Nanobody mutations against a YdeI/OmpD-associated family protein

The target is a YdeI/OmpD-associated family protein from Actinomycetes, possibly a single domain of it.

Target sequence: VAVARESGMWTLMDDVEDCVVPDDLAAAFDRFPGARDHWESWSASAQKLILTWIVLAKRPETRATRVTTTAEKAARGEKSQ

Starting nanobody, numbered sequentially along the chain: QVQLAESGGGLVQPGGSLRLSCSASGGSFELLSMGWYRQAPGKQRELVASIFLFLESFTNYADSVKGRFTISRDNVEKRVYLEMNNLKPEDTAVYYCNAIDGAGDYWGQGTQVTVSS

Predicted structure:
């Protein structure tokens, strides 16, 4: 059990380090036109930060909110200052 | 490019307090995160505290500073503070402000904090 949980967490953190977009976020990008293209224009550091934030959600509803917020914000693009 | 300006470091006795400040200017992208890292002599740079600025505030602290340090943001200015209370000699380090936006991550020049009797 501990080994399986650690292996699963290890894989999740490896995916974050590689900026792998999880399936739920990918689906959210499809719902917000332009979101994927803007996301892909962001730095690896920015993508990792947001993916970590999503992965740290303990409850499914919190994760769903973070995923939707990310896609919506990406679709609106970046604003300076 | 985002430019970071740090202030507030210094020499303080054990048990004392300091407040660090960091302001961000420039850049074309929305800031996603700001925070503080520290590096003691002979050690690797380590996270002290960070605050996520993207839509929902979220703070993260190193275990060694929980309950003693508080990160906060100015609602009006692009500025964060680190309130450091009950300082210990092991908190002695150069403290670096860090910021992340869509273009990359940015670092300040660092401010020395020395906790010594």
């Amino acid at each position: 059990v501990a080994v399986a949980r650690e292996s699963g967490m290890w894989t999740l953190m490896d995916d974050v380090e590689d900026c792998v977009v999880p399936d739920d976020l990918a689906a959210a990008f499809d719902r917000f036109p332009g979101a994927r293209d803007h996301w892909e224009s962001w730095s690896a550091s920015a993508q990792k930060l947001i993916l970590t934030w999503i992965v740290l959600a303990k409850r499914p509803e919190t994760r769903a909110t973070r995923v939707t917020t990310t896609a919506e914000k990406a679709a609106r693009g970046e604003k300076s200052q | 490019q985002v430019q970071l300006a740090e202030s507030g470091g210094g020499l303080v006795q054990p048990g004392g307090s300091l407040r660090l400040s960091c302001s961000a200017s420039g850049g074309s992208f929305e800031l996603l995160s700001m925070g503080w890292y520290r590096q003691a002599p002979g050690k690797q740079r380590e996270l002290v505290a960070s605050i996520f600025l993207f839509l929902e505030s979220f703070t993260n602290y190193a275990d060694s500073v929980k309950g003693r340090f508080t990160i906060s943001r100015d609602n009006v200015e692009k500025r964060v503070y680190l309130e450091m209370n009950n300082l210990k000699p092991e908190d002695t380090a150069v403290y670096y402000c860090n910021a992340i936006d869509g273009a990359g991550d940015y670092w300040g020049q660092g401010t020395q904090v020395t906790v010594s009797s």

Every structure and binding effect described here is a computational prediction, not a measurement.

Q: The baseline, meaning the best design so far, is the starting nanobody. It has no reliable modelled position on the target, so its residues have no known contacts. Is a variant with G to H at position 27 (CDR1), F to Y at position 52 (CDR2) and G to A at position 102 (CDR3) predicted to be the better binder?

A: No, it is predicted to be comparable, and the baseline stays. Its placement is just as uncertain. Tyrosine preserves the aromatic ring at 52, but offsetting effects among the mutations cannot be excluded.

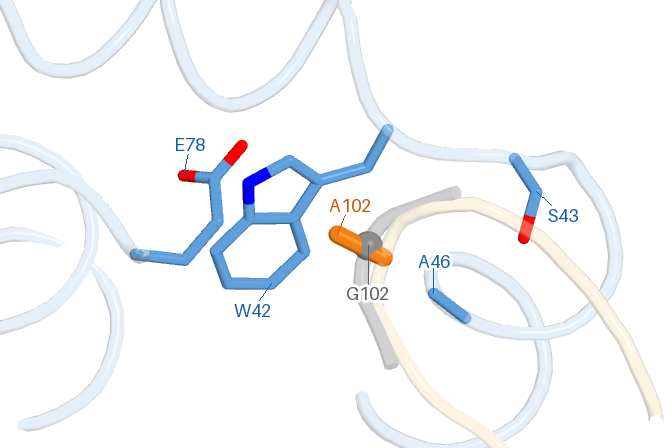
G to A at position 102 (old side chain gray, new orange), with target W42, S43, A46 and E78 in blue. The close-ups each come from a single predicted structure, whose polar contacts are dashed; the text counts only contacts that most of the models share.

Q: Does predicted binding improve with F to L at position 54 (CDR2) and D to L at position 105 (CDR3)?

A: No, predicted binding declines, and the baseline stays. The variant gives up a ring and a negative charge, but without a dependable pose neither loss can be tied to a contact.

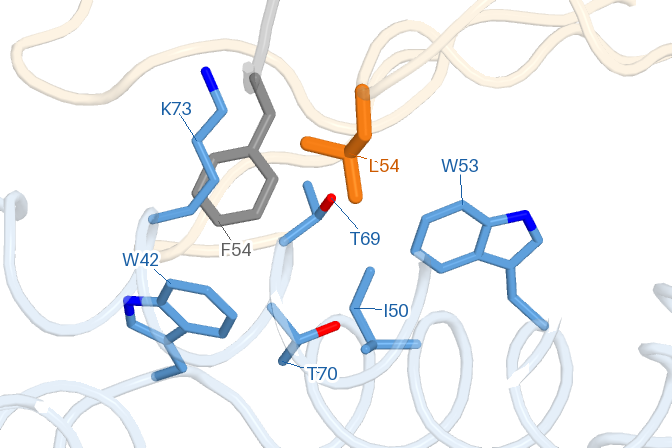
F to L at position 54, with target I50, W53, T70 and K73.

Q: With I to T at position 100 and G to D at position 102, both in CDR3, is the binder predicted to become less sticky toward the target?

A: Yes, it is predicted to be less sticky, so both are dropped. Its position remains unresolved. Both mutations add polarity, which could be costly if this loop needs to be buried.

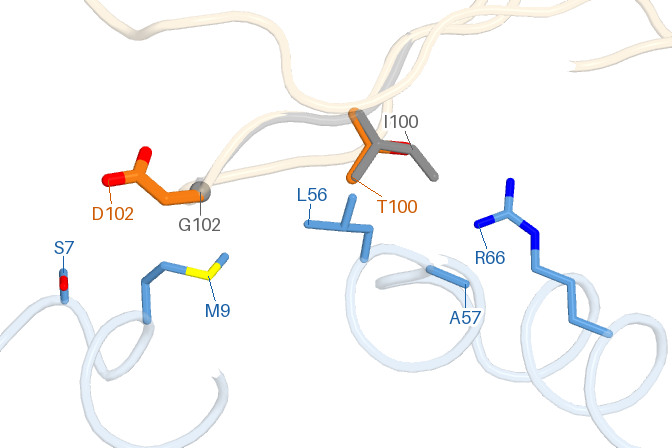
I to T at position 100 and G to D at position 102, with the old binder overlaid on the new pose and target M9, L56 and R66.

Q: How is a variant with S to F at position 28 (CDR1), F to L at position 52 and F to L at position 58 (both CDR2) predicted to fare?

A: It fares worse in the prediction and is set aside. CDR2 loses aromatic surface while CDR1 gains some, but no trustworthy interface shows which matters.

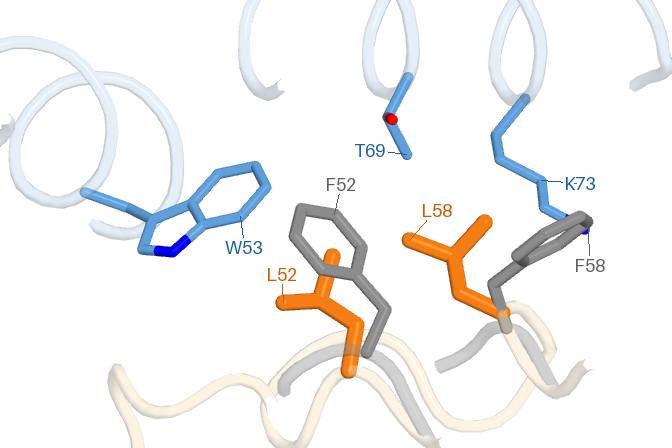
F to L at positions 52 and 58, with the old binder overlaid on the new pose and target W53, T69 and K73.

Q: Is a variant with S to D at position 28, F to R at position 52 and D to S at position 105 predicted to be the better binder?

A: No, it is predicted to be worse and is not kept. Charge changes in every CDR at once, and the docking stays uncertain, so no single mutation can be blamed.

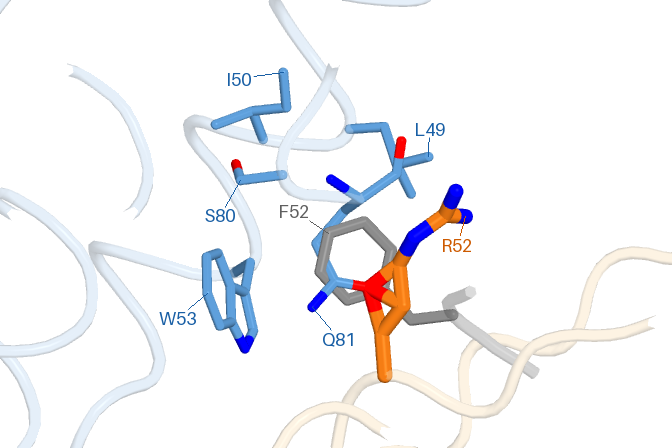
F to R at position 52, with target L49, I50 and W53.

Q: Is binding expected to improve with E to S at position 30 (CDR1) and A to I at position 103 (CDR3)?

A: No, it is expected to decline, and the baseline holds. A long acidic side chain shrinks and a small one becomes branched, with no firm contacts to explain the result.

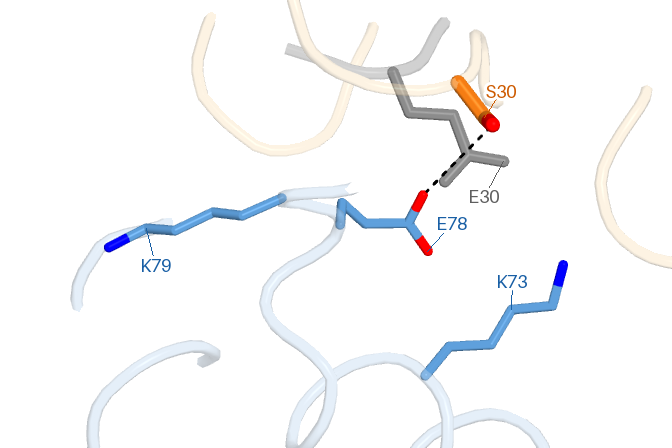
E to S at position 30, with target K73, E78 and K79.

Q: Do F to H at position 52 and F to L at position 54 make the modelled binder less sticky?

A: Yes, it is less sticky in the model, and neither is kept. Histidine is more polar than phenylalanine, and leucine lacks its flat face. CDR2 may need large hydrophobic rings, though the pose is too uncertain to confirm this.

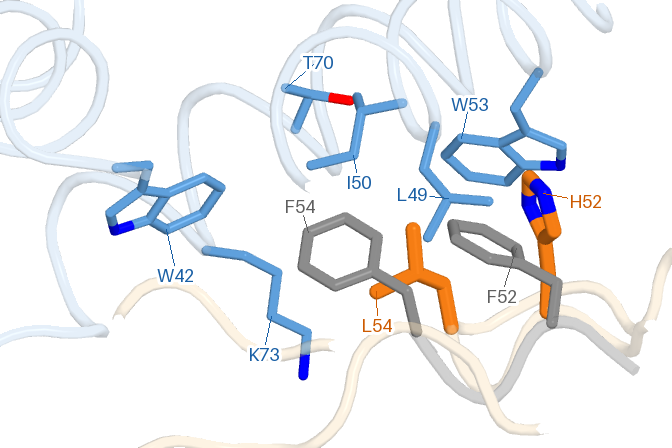
F to H at position 52 and F to L at position 54, with target L49, I50, W53 and K73.

Q: How does the binder fare in the prediction with F to Y at position 29, L to V at position 32 (both CDR1) and F to G at position 54?

A: It is predicted to fare worse, leaving the baseline in place. No clear pose emerges. Lost hydrophobic bulk at 32 and 54 is a plausible cause, but the new hydroxyl at 29 could also contribute.

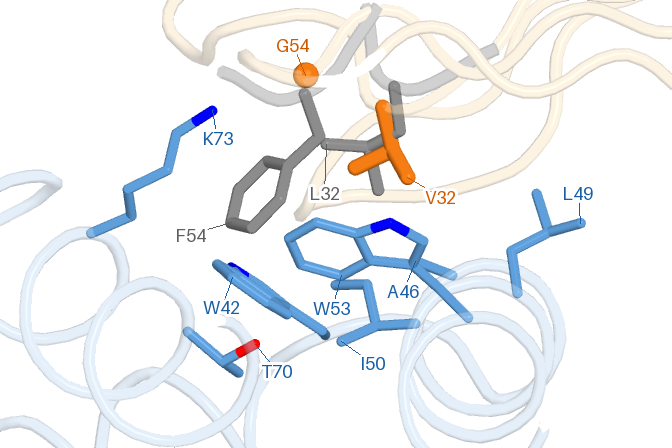
L to V at position 32 and F to G at position 54, with target A46, L49, I50 and W53.

Q: Is a variant with G to S at position 27 and L to E at position 55 (CDR2) predicted to be the better binder?

A: No, it is predicted to be comparable, and the baseline stays. With neither design reliably docked, the tie says little about what position 55 prefers.

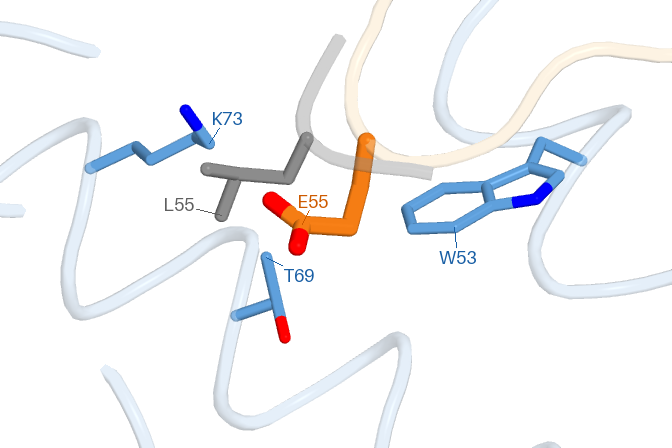
L to E at position 55, with target W53, T69 and K73.

Q: Compared with the baseline, does computed binding improve with S to T at position 28 and G to N at position 104 (CDR3)?

A: No, computed binding declines, and both are discarded. Replacing glycine can restrict a loop's shape, but there is no settled interface against which to check that idea.

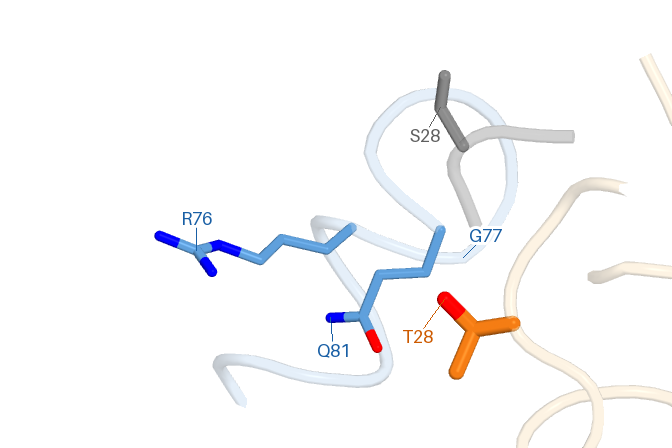
S to T at position 28, with the old binder overlaid on the new pose and target R76, G77 and Q81.

Q: With G to E at position 26 (CDR1), F to N at position 29 and I to S at position 100, is the binder expected to become less sticky?

A: Yes, it is expected to be less sticky, and the baseline remains. The pose is again unresolved. Exchanging hydrophobic side chains for small polar ones may remove useful packing surface.

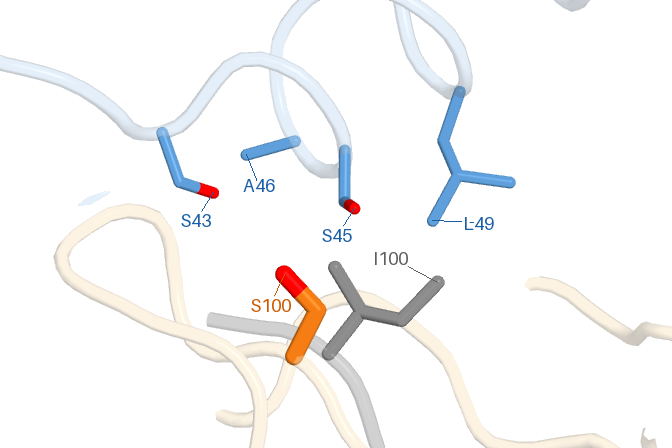
I to S at position 100, with target S45, A46 and L49.

Q: How is a variant with L to I at position 31 (CDR1), D to N at position 101 (CDR3) and G to A at position 102 predicted to fare?

A: It is predicted to fare better and becomes the baseline, now with a credible pose. Binder A102 rests against target W42 and forms a backbone-to-backbone hydrogen bond with target S43, both in a loop. Binder N101 only grazes target S43 and A46, and binder I31 has no consistent contact.

Alanine's methyl group plausibly suits the tryptophan. However, the same mutation gave no gain in the first variant, so it may depend on its companions, such as the removal of charge at 101.

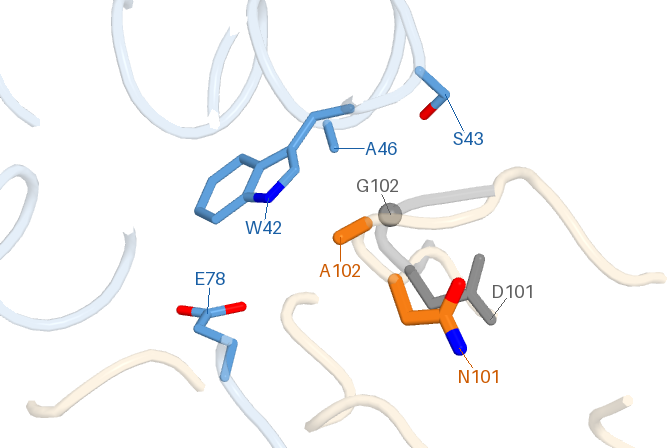
D to N at position 101 and G to A at position 102, with target W42, S43 and A46.

Q: Binder L32 lies against target A46, L49 and I50, and binder I100 against target S45, A46 and L49. Is a variant with L to D at position 32 and I to Q at position 100 predicted to be the better binder?

A: No, it is predicted to be far worse and is dropped. The model can no longer place it reliably. Both original residues cover a largely hydrophobic helix face, where burying a charge or an amide is probably costly. Earlier losses involving V32, T100 and S100 in the binder fit a need for hydrophobic bulk, although none isolates it.

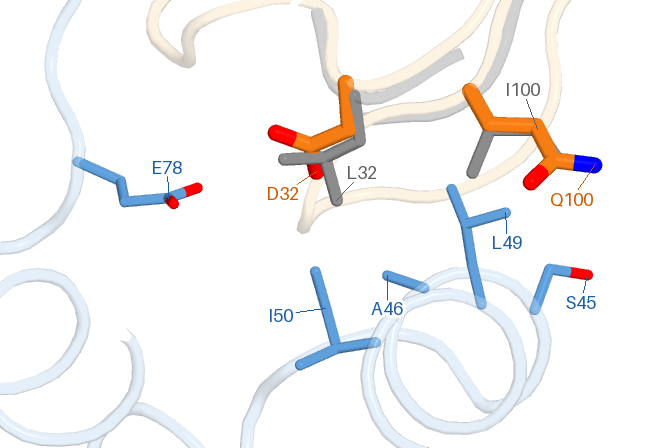
L to D at position 32 and I to Q at position 100, overlaid on the earlier design's pose, with target S45, A46, L49 and I50.

Q: Binder L55 sits against target W53, T69 and K73, and binder F58 against target W53 and L56. Does predicted binding improve with L to F at position 55 and F to I at position 58?

A: Yes, predicted binding improves, and this is the new baseline. Binder F55 meets target W53 and T69, while binder I58 only brushes target W53 and R66. The backbone of binder F54 gains a hydrogen bond to target K73. Moving the ring from 58 to 55 may seat CDR2 better against the helices, but the mutations' shares cannot be separated.

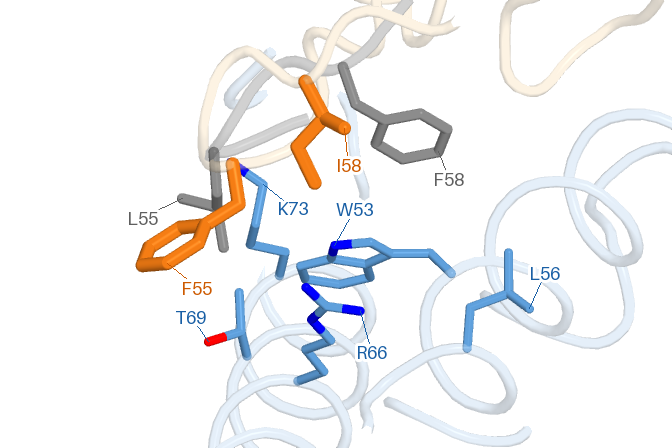
L to F at position 55 and F to I at position 58, with target W53, L56, R66, T69 and K73.

Q: Binder S28 lightly touches target K79, and binder E30 skims target K73, E78 and S80. With S to D at position 28 and E to R at position 30, is the binder predicted to become less sticky?

A: No, it is predicted to become far stickier, and the variant takes over as the baseline. Binder D28 pairs backbone to backbone with target S80. Binder R30 does the same with target E78 and also hydrogen-bonds to the backbone of target K79. Binder F29 gains a backbone hydrogen bond to target S80, and binder F54 now reaches target E78, while binder F52 loses its packing with target I50.

CDR1 appears to fasten along this target loop, which may outweigh having binder R30 near the similarly charged target K73. Removing an acid near target E78 could also help. Binder D28 appeared earlier in a losing variant, so its value alone is unclear.

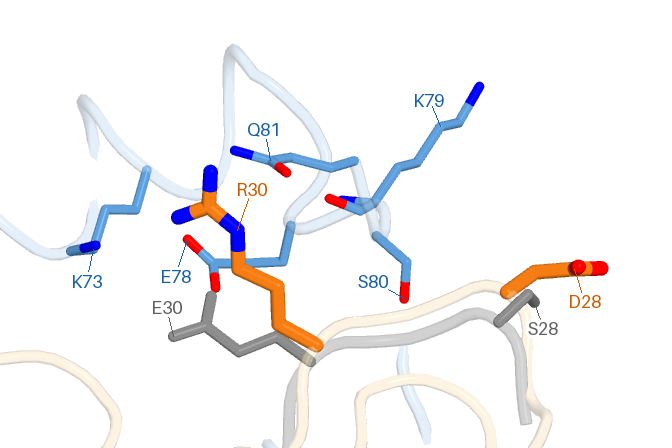
S to D at position 28 and E to R at position 30, with target K73, E78, K79 and S80.

Q: Binder F29 leans on target K79 and hydrogen-bonds through its backbone to target S80, while binder A103 grazes target S43. How is a variant with F to G at position 29 and A to I at position 103 predicted to fare?

A: It fares far worse in the prediction, and the baseline stays. Binder G29 has no lasting contact, and binder I103 still only grazes target S43. Binder D28 and R30 lose their hydrogen bonds to the target loop. New packing of binder F52 with target I50, and of binder F54 with target W42, does not compensate. The phenylalanine may hold CDR1 in place, although isoleucine at 103 has also featured in an earlier loss.

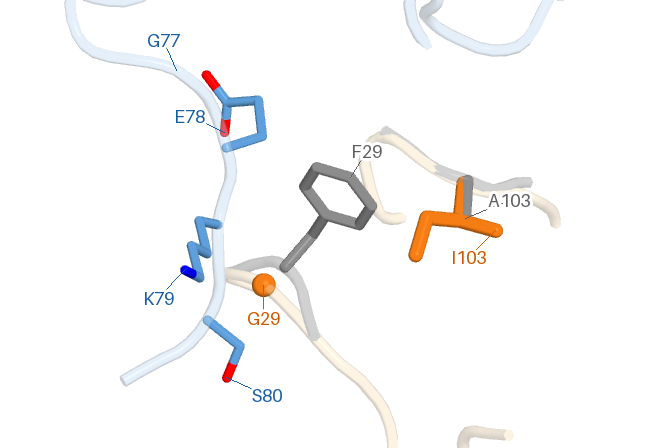
F to G at position 29 and A to I at position 103, with target G77, E78, K79 and S80.

Q: Binder D28 shares a backbone hydrogen bond with target S80. Binder F54 nestles among target I50, W53, T70, K73 and E78, with its backbone bonded to target K73. Is a variant with D to Q at position 28 and F to L at position 54 predicted to be the better binder?

A: No, it is predicted to be far worse and is not kept. Binder Q28 preserves the backbone bond, but binder L54 retains only a faint touch on target I50. Binder R30 loses its bond to target K79, while binder F52 and F55 pick up target I50 and K73, respectively. Leucine probably cannot fill the space the ring occupied. This fits the losses of every variant replacing binder F54, though each carried other mutations.

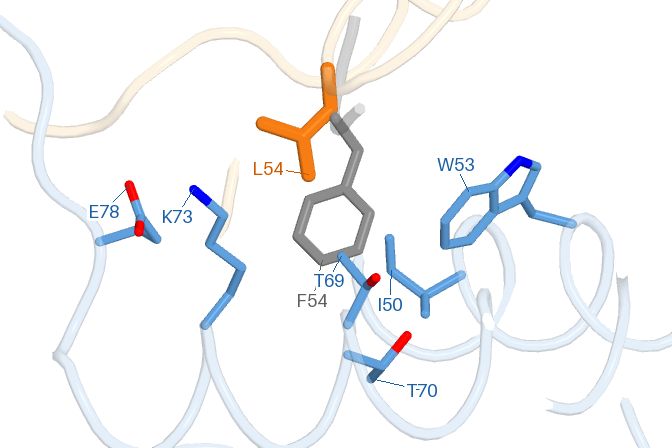
F to L at position 54, with target I50, W53, T70, K73 and E78.

Q: Binder R30 hydrogen-bonds to the backbone of target E78 and K79 and lies near target K73, while binder G104 just reaches target S43. Is binding expected to improve with R to M at position 30 and G to H at position 104?

A: No, it is expected to decline sharply, and the baseline stands. Binder M30 merely skims target K73, E78 and S80, and binder H104 stays marginal at target S43. Binder F29 and F54 lose their backbone hydrogen bonds, and F54 also leaves target E78. Binder L32 and F52 gain packing with target L49 and I50, respectively.

Methionine removes the like-charge pairing but lacks arginine's hydrogen-bond donors, which probably loosens the grip on the loop. Losing glycine at 104 may contribute too.

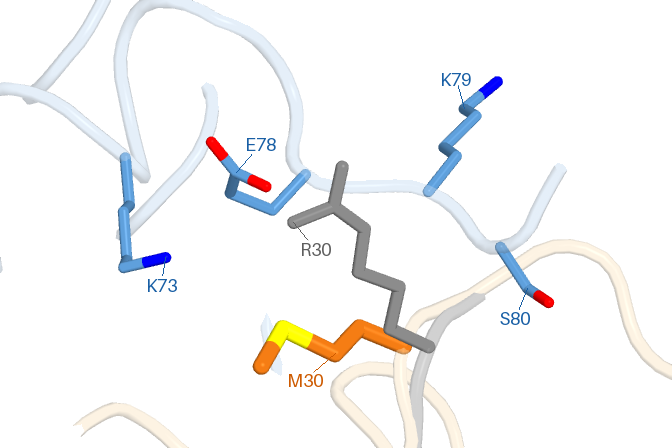
R to M at position 30, with target K73, E78, K79 and S80.

The best design overall carries D28, R30, I31, F55, I58, N101 and A102. It is predicted to bind far better than the starting nanobody, and its interface is modelled with confidence.

Final sequence: QVQLAESGGGLVQPGGSLRLSCSASGGDFRILSMGWYRQAPGKQRELVASIFLFFESITNYADSVKGRFTISRDNVEKRVYLEMNNLKPEDTAVYYCNAINAAGDYWGQGTQVTVSS

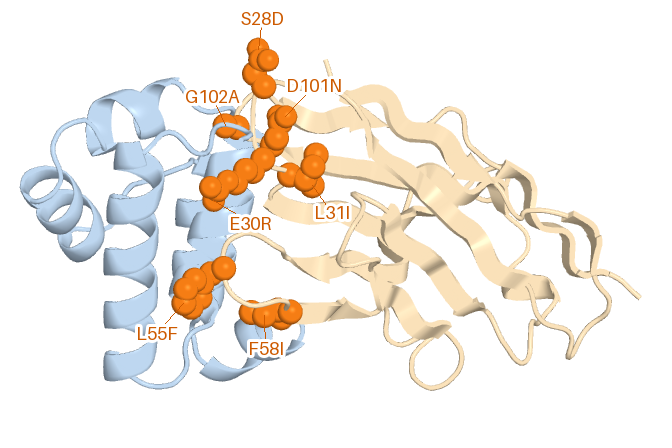
The whole final complex, with the target pale blue, the binder pale orange and side chains that differ from the start as orange spheres.

Against this target, the predictions favor hydrophobic cover on the helices and hydrogen bonds along the adjoining loops. In CDR2, they favor phenylalanine at 52 against target L49 and W53, at 54 between the helices and target E78, and at 55 against target W53 and T69. Binder L32 and I100 supply aliphatic bulk around target A46, with I100 and the small S33 also meeting target L49.

Along the target loop from E78 to S80, the favored CDR1 has a backbone free to pair at 28, phenylalanine at 29 and arginine at 30. In CDR3, a small alanine at 102 suits target W42 and S43. Acidic residues find partners too: binder E56, never varied, forms a salt bridge with target R66, and binder D105 hydrogen-bonds to target S45.

The predictions disfavor polar or smaller replacements at 32 and 100, losing the phenyl ring at 29, 52 or 54, methionine at 30, and larger side chains at 103 and 104. Because every variant combines mutations, these preferences are inferences from the computed patterns.